**Biochemist:** The target is an Inhibitor I9 domain-containing protein from Suillus.

Target sequence: MPKFIVSLQSGADYEATTREIKKQGGSIVDDSMKIIGMITVQMSDEGASSLKSLSSDIISVEPDQEVTIQAA

Starting nanobody: EVQLVESGGGLVQPGGSLTLSCAASGFTLSDFINAWYRQAPGKKRELVAGIFRDGATAYADSVKGRFTISRDNAKNSVYLQMNSLRAEDTAVYYCAAIKIDTVLRRLIVYWGQGTLVTVSS

Computed backbone of the complex, before any changes:
């Protein structure tokens, strides 16, 4: 199953959000950035595409692809 | 050219205070979530504080009540005020700017080079 980065609003209810992700067949694979509202989940494309409409705390759901740039 | 430059690190006694600064150039810092990470010797890099685009702040439990993140948009800079410092706060502190690009559908992370904070008698 593919991985997605789920972005949450400030003040989001993380427990409710993770419960909804699990209901949609997903799993949480990285929560190291959760205090800034970013968690990595593993779920189907169909499950991921429905998340934003199912939770008002979710800003975006995008593929787990990162471009890291070391400044200067 | 994208740059994040940390400064303000140094040696401080337990109970002391330091202010770390991070100046950004080549991009607008407030378009990103801004964060401070730290990495102690032999440990993984950990997220300690963040400030959202809307200005809301969040902290790791280990620093809550002692550290304050702030942003000055006019100076394109983010700061970490560290109070009541402890030996376990000794680490290299990194400034990061983090954003989800919904057009390109990917995470963008810019990192600074780090500034060393040593808390010792």
């Amino acid at each position: 199953m593919p991985k997605f980065i789920v972005s949450l609003q400030s003040g989001a209810d993380y427990e409710a959000t993770t419960r909804e992700i699990k209901k949609q067949g997903g799993s949480i694979v990285d929560d190291s950035m959760k205090i800034i509202g970013m968690i990595t989940v593993q779920m189907s494309d169909e499950g991921a595409s429905s998340l934003k409409s199912l939770s008002s705390d979710i800003i975006s759901v995008e593929p787990d692809q990162e471009v890291t740039i070391q400044a200067a | 050219e994208v740059q994040l430059v940390e400064s303000g690190g140094g040696l401080v006694q337990p109970g002391g205070s330091l202010t770390l600064s991070c100046a950004a150039s080549g991009f607008t810092l407030s378009d990103f979530i801004n964060a401070w990470y730290r990495q102690a010797p032999g440990k993984k890099r950990e997220l300690v504080a963040g400030i959202f685009r809307d200005g809301a702040t969040a902290y790791a439990d280990s620093v809550k009540g002692r550290f304050t993140i702030s942003r000055d948009n006019a100076k394109n800079s983010v700061y970490l005020q560290m109070n009541s410092l402890r030996a376990e706060d000794t680490a290299v502190y990194y400034c990061a700017a983090i954003k989800i690009d919904t057009v390109l559908r990917r995470l963008i992370v810019y990192w600074g080079q780090g500034t060393l904070v040593t808390v010792s008698s």

**Structural biologist:** Every structure and binding effect we discuss is computed, not measured.

**Biochemist:** What does F52Y/A58G do in the binder's CDR2?

**Structural biologist:** F52 rests on target S10, I36 and G37, and A58 on target I35. The pair is expected to enhance affinity and becomes the incumbent, the design we build on. Y52 adds a hydrogen bond to the target's G37 backbone, while G58 only grazes I35. That bond may explain the gain, though the edits aren't separated.

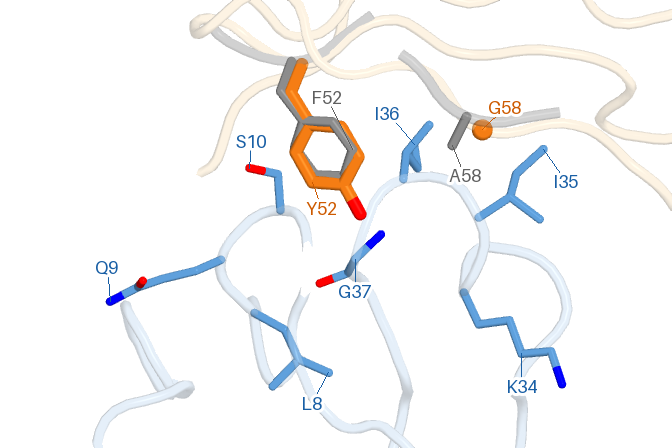
F52Y/A58G near target S10 and I35 to G37, with old side chains gray, new ones orange and target residues blue. Only one of the repeated predictions is pictured each time, with dashes for its possible hydrogen bonds; the text follows the consensus of the predictions, so the two can differ.

**Biochemist:** And L107V/V109L, in CDR3?

**Structural biologist:** L107 contacts target I5, M38 and E66, V109 also meets E66, and both pair with a target strand through backbone hydrogen bonds. The predicted effect is negative. The pairing survives, but L109 trades target E66 for T68, and binder I98 and I100 lose hydrophobic contacts, suggesting a poorer fit.

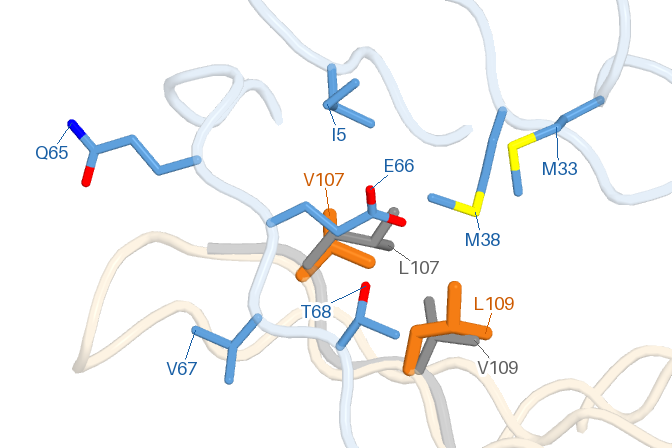
L107V/V109L beside target I5, M38, E66 and T68.

**Biochemist:** What about Y59L/Y110F?

**Structural biologist:** Y59 brushes target I35, and Y110 lies against target I69. Predicted affinity is essentially unchanged, so the incumbent stays. The replacements make similar contacts, suggesting neither hydroxyl matters much.

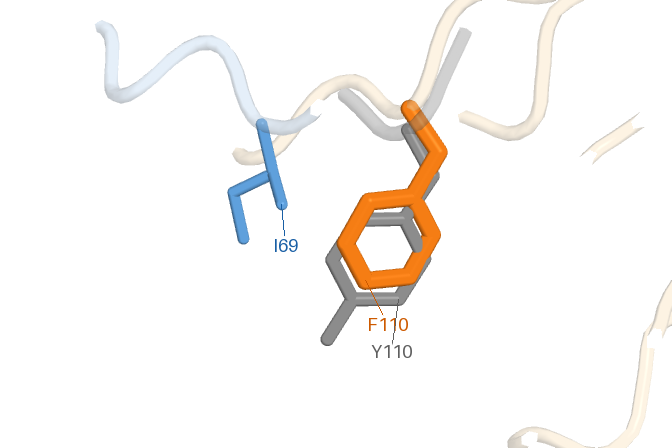
Y110F beside target I69.

**Biochemist:** How does L107W/Y110M fare?

**Structural biologist:** L107 sits on target I5, M38 and E66, and Y110 on target I69. The predicted effect is positive, and both edits carry forward. W107 additionally reaches target M33 and hydrogen-bonds to D64, while M110 retains the I69 contact. Tryptophan's greater reach and polar NH plausibly help, although methionine may contribute.

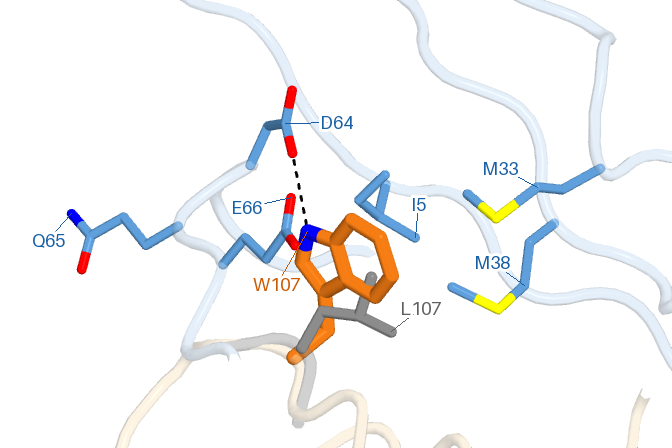
L107W among target I5, M33, M38, D64 and E66.

**Biochemist:** What happens with V109K?

**Structural biologist:** V109 now touches target E66 and T68. Expected affinity hardly moves, and valine stays. Lysine preserves the backbone bonds but loses that packing and forms no salt bridge, so its charge apparently goes unused.

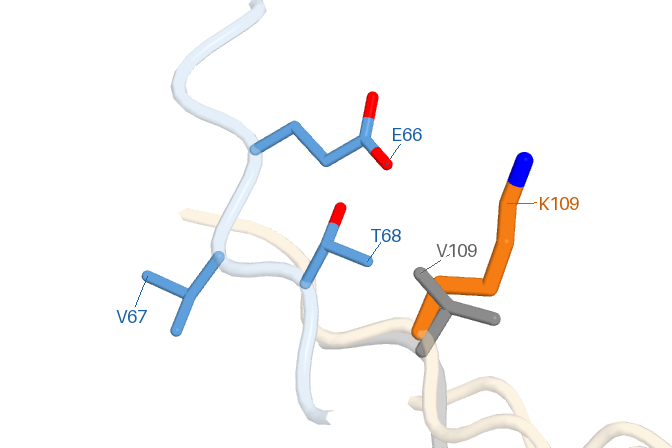
V109K beside target E66, V67 and T68.

**Biochemist:** And V103P/W107L?

**Structural biologist:** V103 has no consistent partner, whereas W107 spans target I5, M33, M38, D64 and E66. This candidate is expected to reduce affinity. Leucine gives up target M33 and D64, which fits a need for reach here. Proline finds no steady partner either, but could affect the loop's shape.

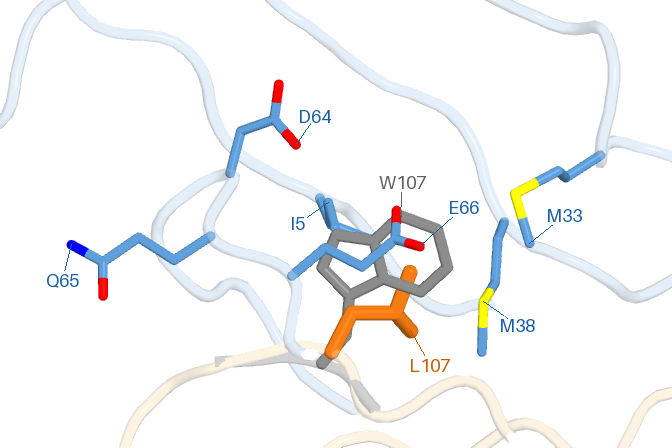
W107L among target I5, M33, M38, D64 and E66.

**Biochemist:** What does T102R do?

**Structural biologist:** T102 leans on target E62. The predicted effect is negative. Arginine forms a salt bridge with E62 and touches target S60, but also approaches target K52. Repulsion between those positive charges may outweigh the bridge.

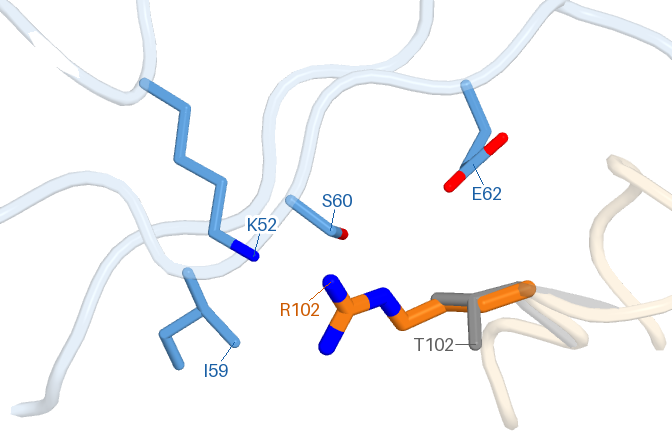
T102R near target K52, S60 and E62.

**Biochemist:** How about R105N/R106H?

**Structural biologist:** R105 forms a salt bridge with target E62 and touches P63; R106 lies along target Q65 and V67. Affinity is expected to fall sharply. The packing partners remain, but N105 offers E62 only a hydrogen bond. Losing the charge pair is a likely cause, though histidine may share responsibility.

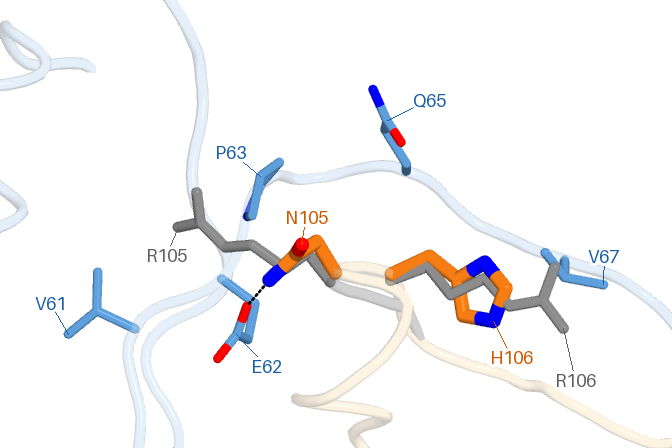
R105N/R106H near target E62, P63, Q65 and V67.

**Biochemist:** And I100W?

**Structural biologist:** I100 rests against target E62. The predicted effect is strongly negative. Tryptophan hydrogen-bonds to target E62 and reaches P63, while binder R105 loses its salt bridge and its P63 contact. The bulky ring seems to displace a valuable neighbor.

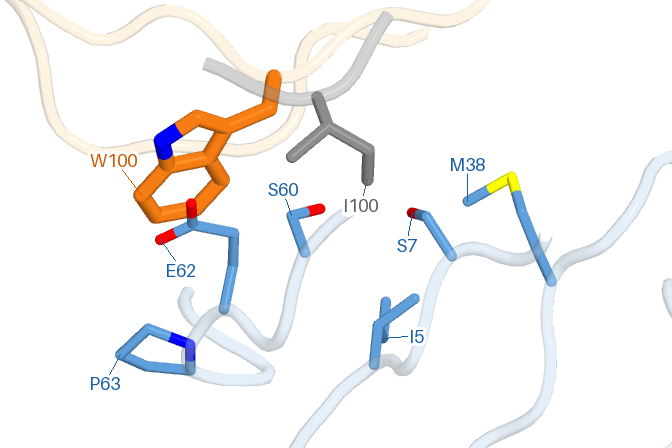
I100W near target I5, M38, E62 and P63.

**Biochemist:** What about I100Q/R106V?

**Structural biologist:** I100 meets target E62, and R106 target Q65 and V67. Together the edits are expected to reduce affinity greatly. Those contacts persist, and Q100 hydrogen-bonds to target S60, but binder W107 loses its bond to target D64 and its packing on M33 and E66. Either edit might cause that disturbance.

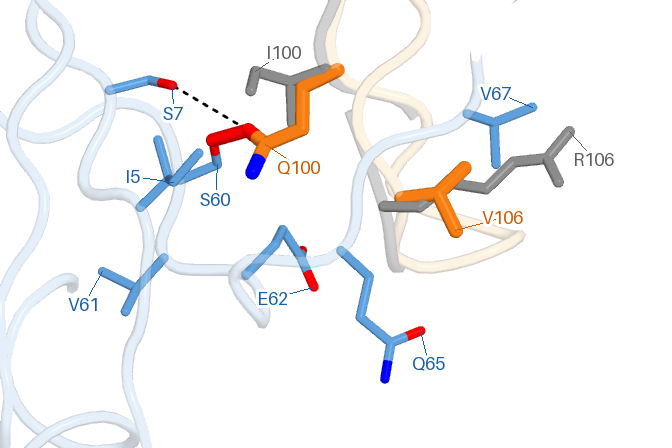
I100Q/R106V near target S60, E62, Q65 and V67.

**Biochemist:** How does R105N/I108L compare?

**Structural biologist:** R105 pairs with target E62, while I108 skims target V67 and I69. A large loss of affinity is predicted. L108 settles against V67, but the salt bridge again becomes a hydrogen bond, and binder W111 and G112 lose backbone bonds to target I69 and Q70. Both kinds of loss could matter.

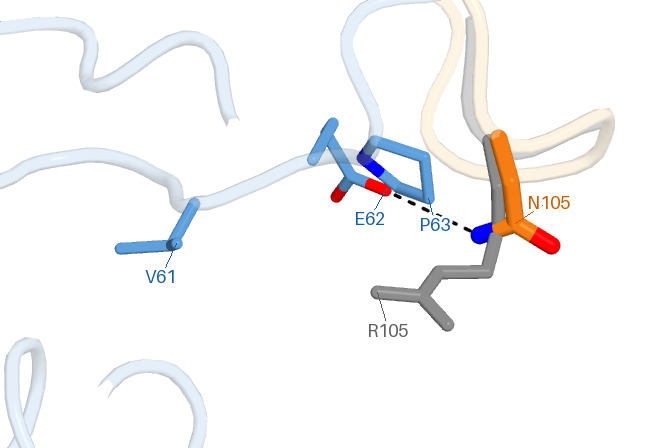
R105N beside target V61, E62 and P63.

**Biochemist:** And W107R?

**Structural biologist:** W107 covers target I5, M33, M38 and E66 and hydrogen-bonds to D64. Arginine is expected to enhance affinity, making this candidate the incumbent. It gives up target D64 but keeps the other partners and adds a salt bridge to E66. Its long hydrocarbon stem and charged tip probably suit this hydrophobic patch with an acidic edge.

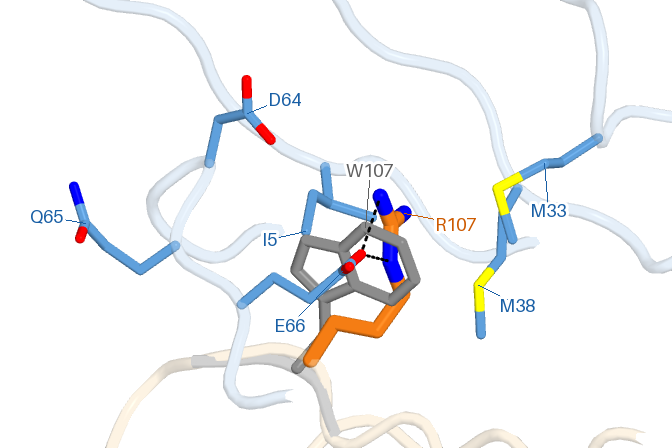
W107R among target I5, M33, M38, D64 and E66.

**Biochemist:** What does I33P/G50A do?

**Structural biologist:** Binder I33, in CDR1, contacts target I36, and G50 lightly touches target I35 and I36. The predicted effect is strongly negative. No reliable binding arrangement emerges, so contacts can't explain it. Backbone distortion by proline or crowding by alanine is conceivable.

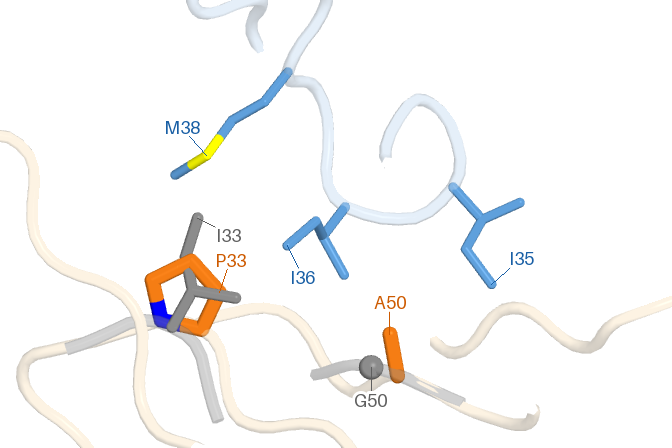
I33P/G50A with target I35, I36 and M38.

**Biochemist:** And Y52D/G58V?

**Structural biologist:** Binder Y52 lies over target S10 and I35 to G37, hydrogen-bonding to that loop's backbone; G58 just reaches I35. This pair is expected to reduce affinity severely, and the binder's placement is uncertain. Losing the aromatic ring or adding bulk at 58 might be responsible, but that is conjecture.

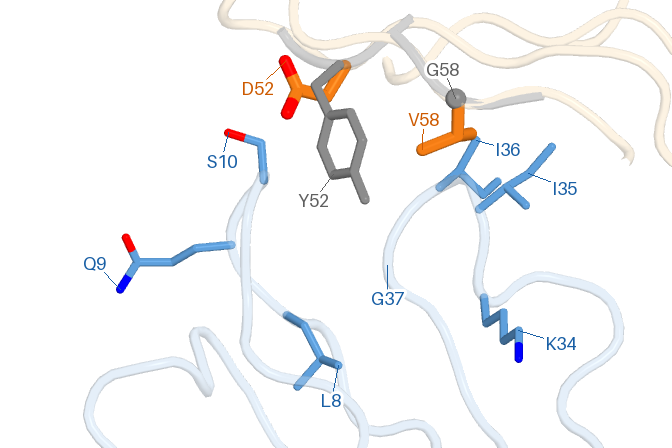
Y52D/G58V laid onto the incumbent's pose, near target S10 and I35 to G37.

**Biochemist:** What about R105G/V109A?

**Structural biologist:** R105 engages target E62 and P63, and V109 touches target E66. The predicted effect is large and negative. A109 keeps valine's partners, whereas G105 loses the salt bridge and nearly all contact. That points toward position 105, without isolating it.

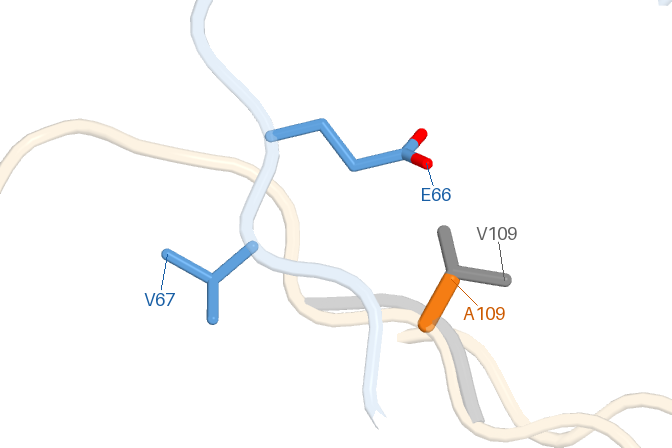
V109A beside target E66 and V67.

**Biochemist:** How does V109K fare on this incumbent?

**Structural biologist:** V109 contacts target E66 and bonds to the V67 and I69 backbone. Here the predicted effect is positive, and the edit is kept. Lysine retains those interactions, reaches target M33 and forms a salt bridge with E66. The earlier V109K candidate differs only in having W107, so R107 may leave lysine better access to that glutamate.

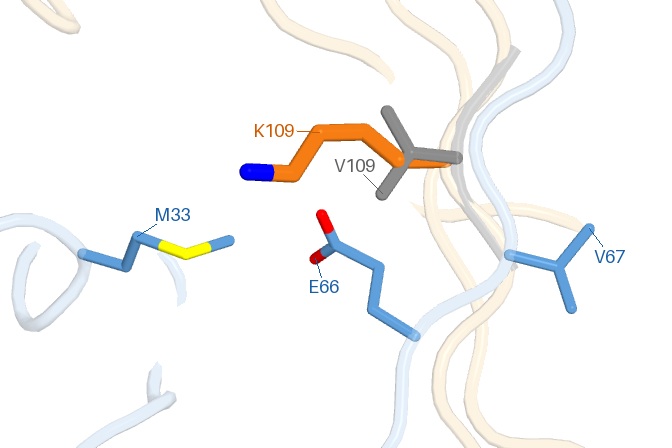
V109K beside target M33, E66 and V67.

**Biochemist:** And T102N?

**Structural biologist:** T102 now only skims target S60 and E62. The predicted effect is about neutral, so threonine stays. Asparagine also scarcely reaches E62, probably leaving little to gain or lose.

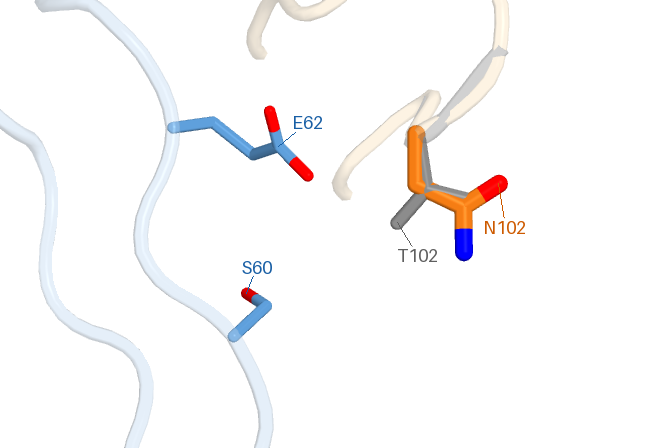
T102N near target S60 and E62.

**Biochemist:** Which design comes out best overall?

**Structural biologist:** The one carrying F52Y/A58G/L107R/V109K/Y110M. Its predicted affinity is far better than the starting nanobody's, and its interface is modelled with confidence.

Final sequence: EVQLVESGGGLVQPGGSLTLSCAASGFTLSDFINAWYRQAPGKKRELVAGIYRDGATGYADSVKGRFTISRDNAKNSVYLQMNSLRAEDTAVYYCAAIKIDTVLRRRIKMWGQGTLVTVSS

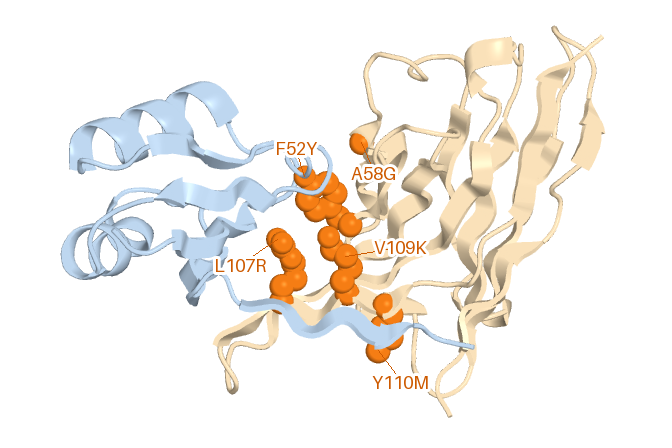
The final complex, with the target pale blue, the binder pale orange and side chains that differ from the start as orange spheres.

**Biochemist:** So what does this target want from a binder?

**Structural biologist:** The predictions favor backbone pairing of binder 107, 109 and 111 along target Q65 to A71. On that scaffold, they favor long, positively charged side chains at 107 and 109, which cover hydrophobic surface and reach target E66, though K109 helps beside R107 and not W107. They also favor R105 against target E62: every candidate replacing it fares far worse, albeit always with a second edit. Position 100 seems to suit a moderately sized hydrophobic residue such as isoleucine. Over the target's I35 to G37 loop, the preferred combination is a hydrogen-bonding aromatic, Y52, with hydrophobic binder I33 and glycines at 50 and 58. Position 110 appears to accept various hydrophobic residues against target I69.

The predictions argue against tryptophan at 100 and arginine at 102 and, less directly, against shortening 107 or losing the charge at 105. A new hydrogen bond or salt bridge seems most useful when it neither displaces a neighbor nor brings like charges together.